# Reading an antibody interface with a Paracoccus gene transfer agent family protein

The starting design is an antibody Fv modelled against a gene transfer agent family protein from Paracoccus.

Target sequence: MLALTMTWPGGEHPFRLALAQLEGLQQKTDAGPEWLLFRLQSGQWLATEIFETLRFGLIGGGMGDSEAARLVGNALDRHPLISFKVPALQVLTAALYGPLDDMPGKQTLASEETPETTPEES

Starting design: VH: QVELVQSGAEVKKPGESLKISCKGSGYYSGAGFYGWVRQAPGKGLEWMGIIFPLSGETRYSPSFQGQVTISADKSISTAYLQWSSLKASDTAMYYCARHDLLSGKFGLYYWGQGTLVTVSS VL: DIALTQPASVSGSPGQSITISCTGTSSNIGGLAYVSWYQQHPGKAPKLMIYEDSNRASGVSNRFSGSKSGNTASLTISGLQAEDEADYYCSSLDDSIKTFVFGGGTKLTVL

Backbone model:
Amino acid sequence: MLALTMTWPGGEHPFRLALAQLEGLQQKTDAGPEWLLFRLQSGQWLATEIFETLRFGLIGGGMGDSEAARLVGNALDRHPLISFKVPALQVLTAALYGPLDDMPGKQTLASEETPETTPEES
Amino acid sequence: QVELVQSGAEVKKPGESLKISCKGSGYYSGAGFYGWVRQAPGKGLEWMGIIFPLSGETRYSPSFQGQVTISADKSISTAYLQWSSLKASDTAMYYCARHDLLSGKFGLYYWGQGTLVTVSS
Amino acid sequence: DIALTQPASVSGSPGQSITISCTGTSSNIGGLAYVSWYQQHPGKAPKLMIYEDSNRASGVSNRFSGSKSGNTASLTISGLQAEDEADYYCSSLDDSIKTFVFGGGTKLTVL
């Protein structure tokens, strides 16, 4: 699975949740990845769920443990917590379903438009 | 585009079993969740439960835990709602619903047309 | 037992504004859960009107607006029209039972 390189409040970095990172994330959040994604989407997410998703994503993207924790912690200190929700959603969605760039509905999902989906596989 | 097509109306007697279906079409039909919603005649919407078809994990509202079985077959993009023994009080319209996973927008955008289940002697 | 509280009915005249309330608890609306609103005409499936507290779904008139404060969400419909006559339901995720809950529904009558 390819890393997702994205721009987020902490900079621009590769993110990836491989099996080891998913297992660590599940242990830290006490949630399987589908339930965690659902919590993030529903508005009932915890700050630790955001922190751990981004931290493990950076580790899976190649960053060392200590550097990842410091980077996410520093970013959270400098920016509103809500600005990290979308980055966390993107990392977790990519891990579960593949890269968003291959998803057919990404180009049409404004509030006044009907959602459109067509399969394209990675 | 995502569509949810439910199985046809059912007329049953108390004590009979029943399994109704909700077939999803569109990208990632095995992703996200399928939800089931009950509406008794003249009454409001009741959330019954959800299934995440990727893992098979289910979560039931307390009133429906042990009363129905929610299942899915991800190979044919279909969720199911099943009773082992129907009661007259199971007479209702049953909807399946999903959110729009790809947009990240949280709301039940997609609804099946409904399956009317009538249970009478 | 865990349900969102809505008035059973509201009414208004064409051109007026009305507000439908939806009150929950700390395990749902009061605990940051997003609120969604659904319109249901007789014999039809529900239709999403408002998602994530205040965002209009695609194709929904700007006469519909949503807001949330504390444990209470509100749907406001301005410039009432006859076609707005329907049942309206609020919904959110409840963290104590780990699934969605609905309000009891509000019948809107346009006089």

All structures and effects on binding here are computed estimates, not measurements. Numbering is sequential along each chain. Binder residues are marked VH or VL, and unmarked residues belong to the target.

The Fv gathers VH F33, VH I50, VH F52, VH F106, VL L93 and VL F100 around F38, on a target helix. VH also covers E34 and Y97, while VL holds the loop at G43 and Q44 and forms a salt bridge from VL D95 to R39. Each variant is compared with the parent sequence, meaning the best design so far, which changes only when a variant beats it.

## 1. VH G26Y + VL R56Y

Problem: Neither VH G26 nor VL R56 touches the target steadily. Does binding go down when both become tyrosine?

Solution: No, it is predicted to stay level. The pose shifts, but neither ring finds a lasting partner, which probably explains the indifference.

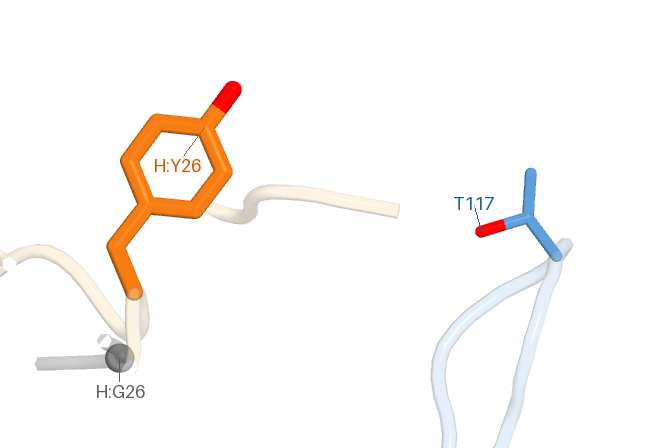
VH G26Y near T117, with the old residue in gray, the new one in orange and target residues in blue. In every panel, a dashed line is a polar contact in that particular model; the text counts only contacts that most of the models share.

## 2. VH F33M

Problem: VH F33, in CDR-H1, rests against F38. Should VH F33M bind worse than the parent sequence?

Solution: No, it is expected to bind better, and it becomes the parent sequence. Methionine still meets F38, in a shifted pose. A flexible hydrophobic chain may fit beside that ring more easily than a second rigid ring does.

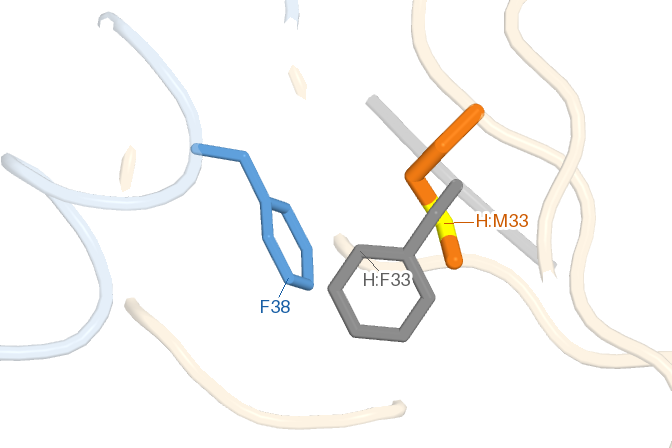
VH F33M beside F38.

## 3. VH G32F + VH F52Y

Problem: VH G32 grazes E34 and Y97, while VH F52, in CDR-H2, lies against E34, W35 and F38. How does VH G32F + VH F52Y change affinity?

Solution: It probably lowers it. The variant cannot be placed reliably, so its contacts are unknown. Either added bulk or the new hydroxyl could be responsible.

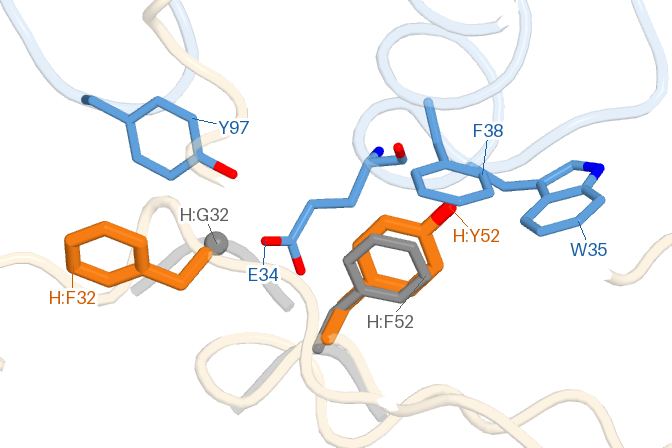
VH G32F + VH F52Y overlaid on the parent's pose, with E34, W35, F38 and Y97.

## 4. VH M33F + VH R59M

Problem: VH M33 touches F38, and VH R59, in CDR-H2, leans on W35. Should VH M33F + VH R59M go into affinity maturation?

Solution: No, the pair is predicted to undermine binding. Both positions keep their partners, but the pose moves and VH F52 loses W35. Restoring phenylalanine plausibly undoes the earlier gain, although this pair cannot apportion the loss.

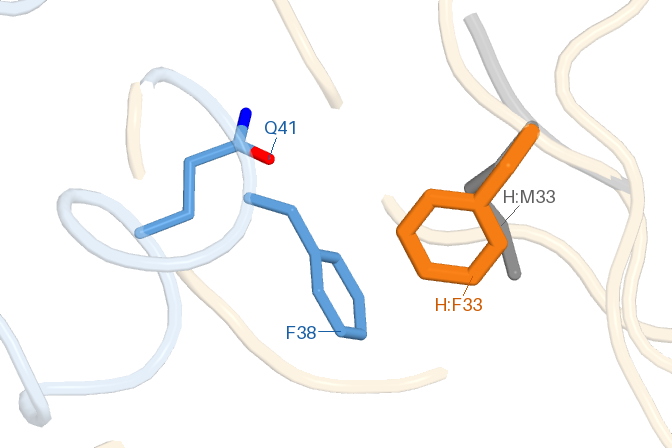
VH M33F near F38 and Q41, with the parent overlaid on the new pose.

## 5. VH F52Y

Problem: VH F52 spans E34, W35 and F38. Does VH F52Y alone make a stronger binder?

Solution: No, a weaker one is predicted, with no dependable pose. The hydroxyl is therefore enough to hurt, perhaps because it crowds the site or is buried without a partner.

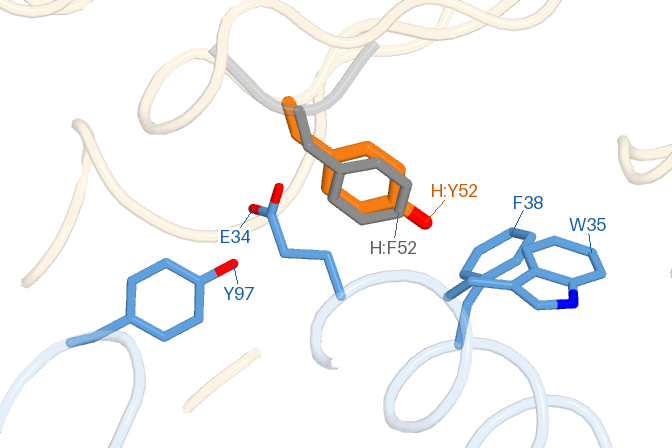
VH F52Y with E34, W35, F38 and Y97.

## 6. VL L32G + VL Y34H

Problem: In CDR-L1, VL L32 touches W45. VL Y34 lies along Q41, S42 and G43, hydrogen bonding to K85 and, backbone to backbone, to S42. Would VL L32G + VL Y34H lose grip?

Solution: No, its modelled grip tightens, and both substitutions are carried forward. VL G32 only brushes S42, G43 and Q44. VL H34 keeps the backbone bond and the packing against S42 and G43. Smaller residues may let the loop settle better, but neither can be credited alone.

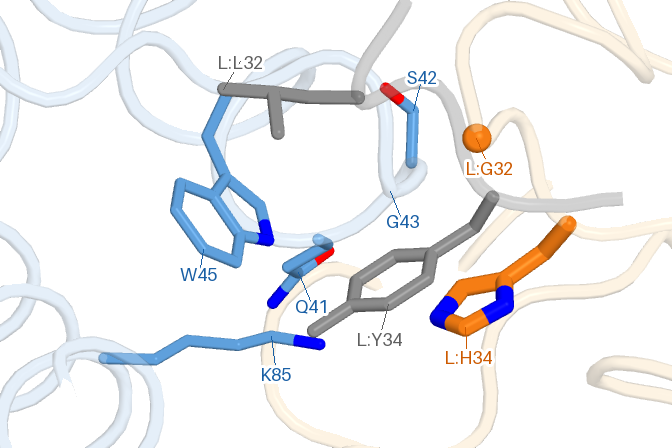
VL L32G + VL Y34H with Q41, S42, G43, W45 and K85.

## 7. VH K105Y

Problem: VH K105, in CDR-H3, has no lasting target contact. Does binding drop after VH K105Y?

Solution: Yes, predicted binding drops. Tyrosine finds no steady partner either, and the pose shifts. The contacts do not explain the loss.

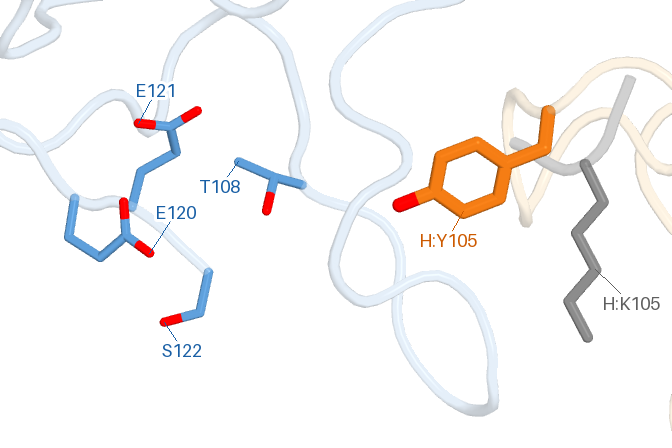
VH K105Y with T108, E120, E121 and S122.

## 8. VL A33D

Problem: VL A33, in CDR-L1, sits against Q44. Should we expect VL A33D to bind worse than the parent sequence?

Solution: Yes, it is predicted to bind far worse. Aspartate still touches Q44, and VL D95 also packs there in the altered pose. The likely cost is stripping water from a carboxylate where a methyl group sufficed, possibly with repulsion between the two aspartates.

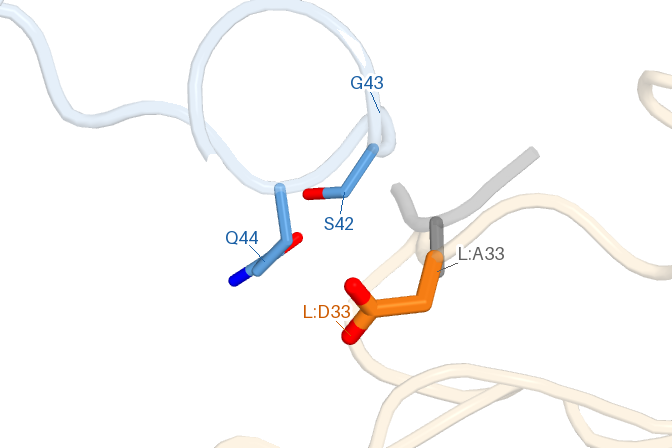
VL A33D beside S42, G43 and Q44.

## 9. VH G32R

Problem: VH G32 makes only glancing contact with E34 and Y97. What does VH G32R do to affinity?

Solution: It probably leaves it unchanged. Arginine reaches Y97, VH E57 hydrogen bonds to the backbone of the target's G32, and VL L93 meets R39. However, VH A31 leaves Y97, and VH M33 and VL L93 leave F38. Gains and losses may cancel.

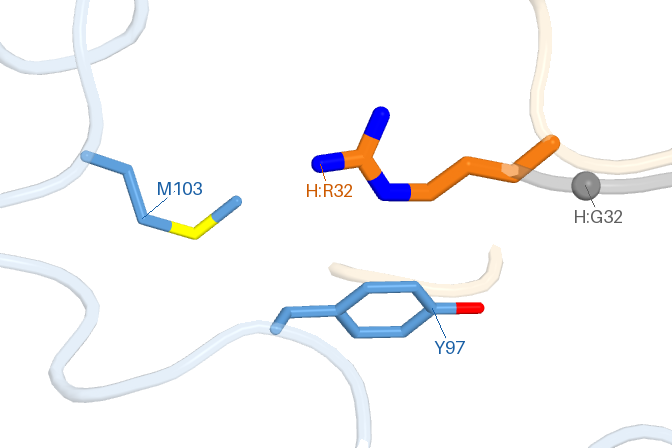
VH G32R with Y97 and M103.

## 10. VL H34Y + VL F100V

Problem: VL H34 holds S42 and G43, and VL F100, in CDR-L3, touches F38. Does VL H34Y + VL F100V belong in affinity maturation?

Solution: It is optional, since computed binding seems unaffected, and the parent sequence stays. Tyrosine regains Q41 and K85, and valine still reaches F38. Meanwhile VH H99 and VH L101 lose their hydrogen bonds to Q41, and VH L102 leaves the target's L100, perhaps an even trade.

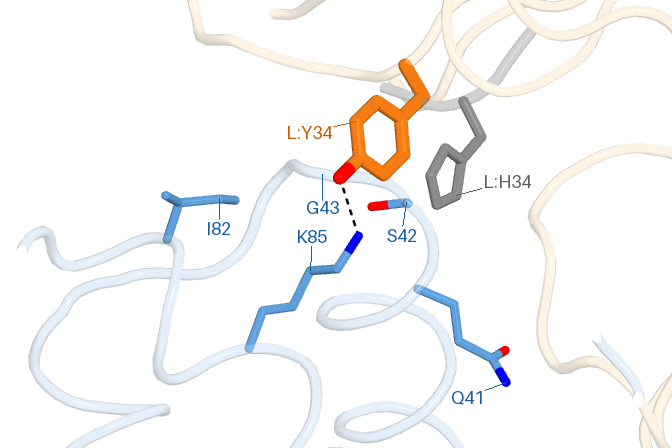
VL H34Y with Q41, S42, G43, I82 and K85.

## 11. VH E57F + VH L101Y

Problem: VH E57, in CDR-H2, skims W35. VH L101, in CDR-H3, nestles among L37, F38 and Y97, with a backbone hydrogen bond to Q41. Is VH E57F + VH L101Y a stronger binder?

Solution: No, it is predicted to be far weaker, and no trustworthy pose emerges. Tyrosine may be too large for the leucine's hydrophobic niche, though the new phenylalanine could also contribute.

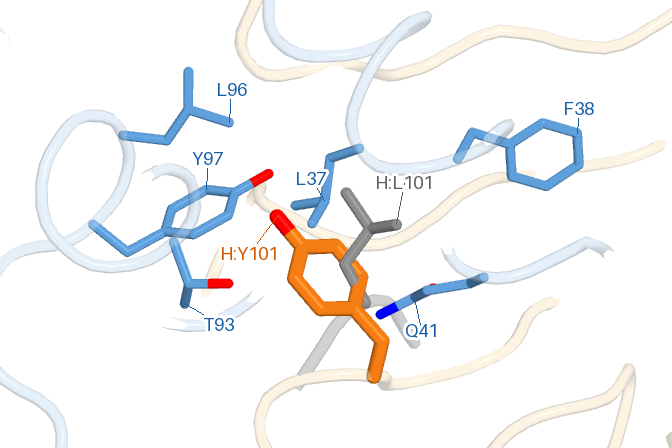
VH L101Y overlaid on the parent's pose, with L37, F38, Q41, T93, L96 and Y97.

## 12. VH M33F

Problem: VH M33 lies against F38. Would VH M33F alone loosen the binder's grip?

Solution: Yes, the modelled grip loosens. Phenylalanine keeps F38 and VL H34 gains a hydrogen bond to K85, but VH H99 loses F38 and VH L101 loses its backbone bond to Q41. The ring seems to interfere with how CDR-H3 seats, and the preference for methionine agrees with variant 2.

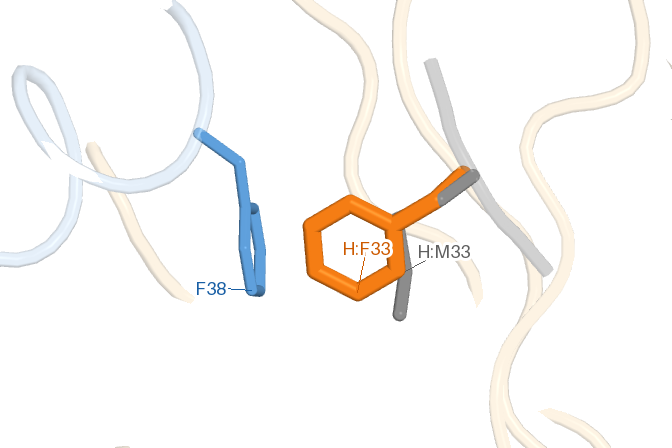
VH M33F beside F38, with the parent overlaid on the new pose.

## 13. VL G31P

Problem: VL G31, in CDR-L1, lightly touches G43 and Q44. Does binding fall after VL G31P?

Solution: Yes, it is predicted to fall. Proline makes no steady contact. Again VL H34 gains K85, while VH H99 loses F38 and VH L101 its bond to Q41. Proline's restricted backbone may reshape the loop and so move the whole Fv.

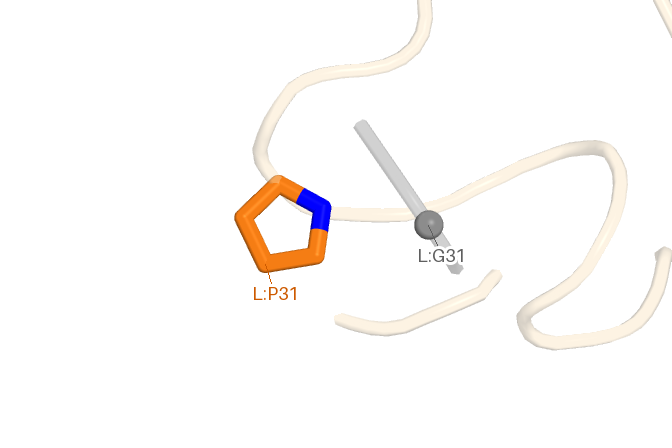
VL G31P, with the parent overlaid on the new pose and no target residue near enough to draw.

## 14. VH L102V + VH F106L

Problem: In CDR-H3, VH L102 meets the target's Y97 and L100, and VH F106 covers F38, Q41 and S42. Should VH L102V + VH F106L bind worse than the parent sequence?

Solution: Yes, worse binding is expected. Valine touches K106 instead, leucine keeps the ring's partners, and VH H99 loses its hydrogen bond to Q41. The two smaller side chains may fill the interface less completely.

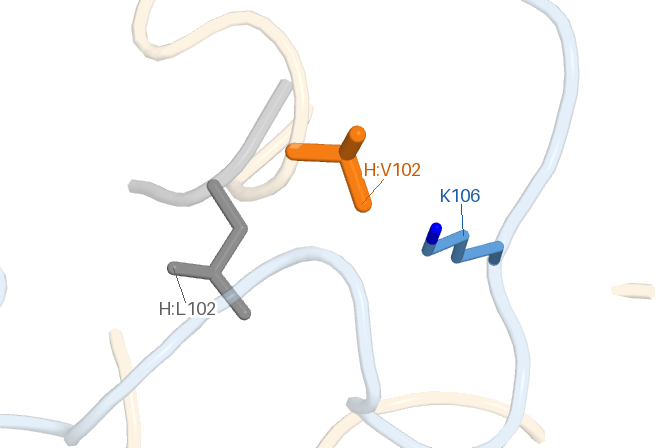
VH L102V near K106, with the parent overlaid on the new pose.

## 15. VH S29F + VL F100L

Problem: VH S29, in CDR-H1, has no regular target partner, while VL F100 rests on F38. How does VH S29F + VL F100L change affinity?

Solution: It probably raises it, and this becomes the parent sequence. VH F29 makes no steady contact, VL L100 retains F38, and VL L93 gains R39 as the pose adjusts. Leucine may fit better around F38, but an indirect effect of VH F29 on its loop is also possible.

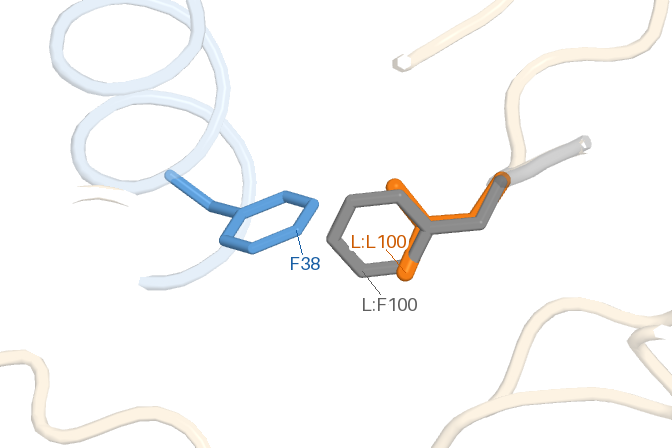
VL F100L beside F38, with the parent overlaid on the new pose.

## 16. VH L102V + VL Y51W

Problem: VH L102 now touches Y97 and K106, and the framework residue VL Y51 has no persistent target contact. Should VH L102V + VL Y51W enter affinity maturation?

Solution: It is optional, as predicted binding seems unaffected, and the pair is not kept. Valine retains Y97, tryptophan finds no partner, and VH L101 loses L37. This tolerance hints that VH F106L drives the loss in variant 14, although the backgrounds differ.

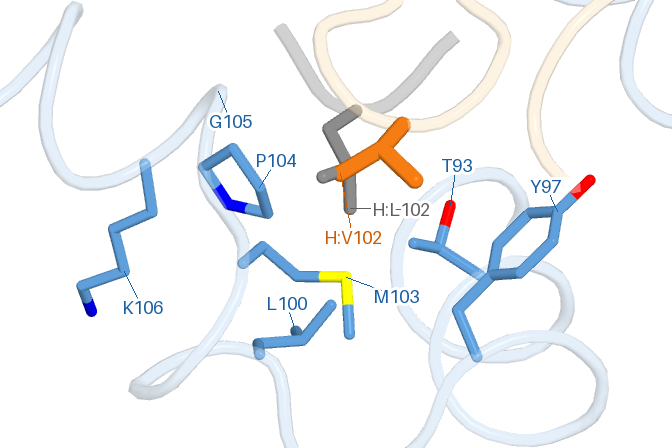
VH L102V with target residues including Y97, L100 and K106.

## 17. VH L102Q + VL G32R

Problem: VH L102 lies against Y97 and K106, and VL G32 just brushes S42 and G43. Is VH L102Q + VL G32R a stronger binder?

Solution: No, it is predicted to bind about as well. Glutamine meets the target's Y97, L100 and K106. VL R32 lies against W45 and makes backbone-mediated hydrogen bonds with Q44 and W45, while VH L54 and VH L101 gain contact with E34. The added contacts may only repay the cost of ordering and dehydrating two polar side chains.

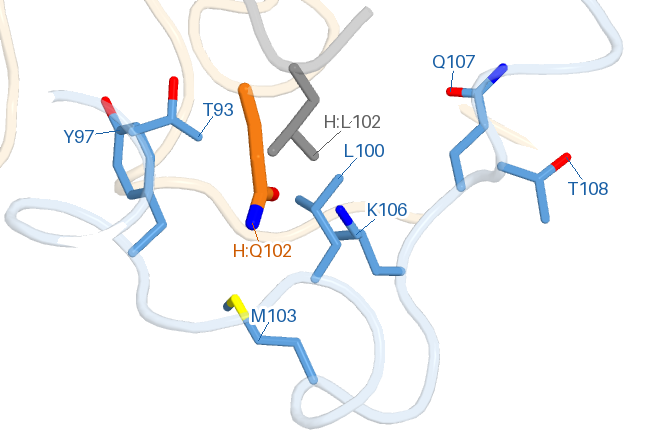
VH L102Q with target residues including Y97, L100 and K106.

## What this target wants from a binder

The best design is variant 15, predicted to bind far better than the start. It carries VH S29F + VH F33M + VL L32G + VL Y34H + VL F100L, and its interface is modelled with confidence.

Final design: VH: QVELVQSGAEVKKPGESLKISCKGSGYYFGAGMYGWVRQAPGKGLEWMGIIFPLSGETRYSPSFQGQVTISADKSISTAYLQWSSLKASDTAMYYCARHDLLSGKFGLYYWGQGTLVTVSS VL: DIALTQPASVSGSPGQSITISCTGTSSNIGGGAHVSWYQQHPGKAPKLMIYEDSNRASGVSNRFSGSKSGNTASLTISGLQAEDEADYYCSSLDDSIKTLVFGGGTKLTVL

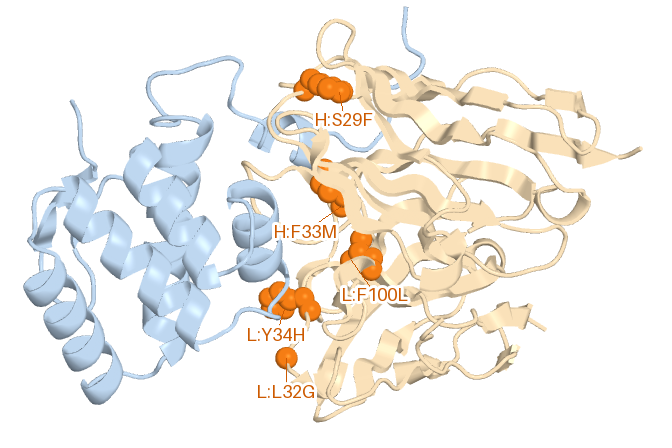
The final complex, with the target in pale blue, the binder in pale orange and side chains that differ from the start as orange spheres.

The predictions favor a closely fitted hydrophobic collar around F38. VH F52 and VH F106 supply rings, while VH M33, VH L101, VL L93 and VL L100 supply more adaptable chains. The clearest evidence, from single substitutions, favors methionine over phenylalanine at VH 33 and phenylalanine over tyrosine at VH 52.

Polar contacts surround this core in the model: VH S55 bonds to E34, VH H99 and the VH L101 backbone to Q41, VL H34 to S42 and K85, and VL D95 to R39. Beside G43 and Q44, the predictions favor a compact CDR-L1, with glycine at VL 31 and alanine at VL 33. VL G32 and VL H34 are supported as a pair, as are VH F29 and VL L100. VH 102 appears more permissive, accepting valine or glutamine in some pairings.

The predictions argue most strongly against aspartate at VL 33 and the pair VH E57F + VH L101Y. They also disfavor proline at VL 31, tyrosine at VH 105, and shrinking VH 102 and VH 106 together. Overall, they appear to reward a good fit around F38 and Q41 more than extra contacts at the rim.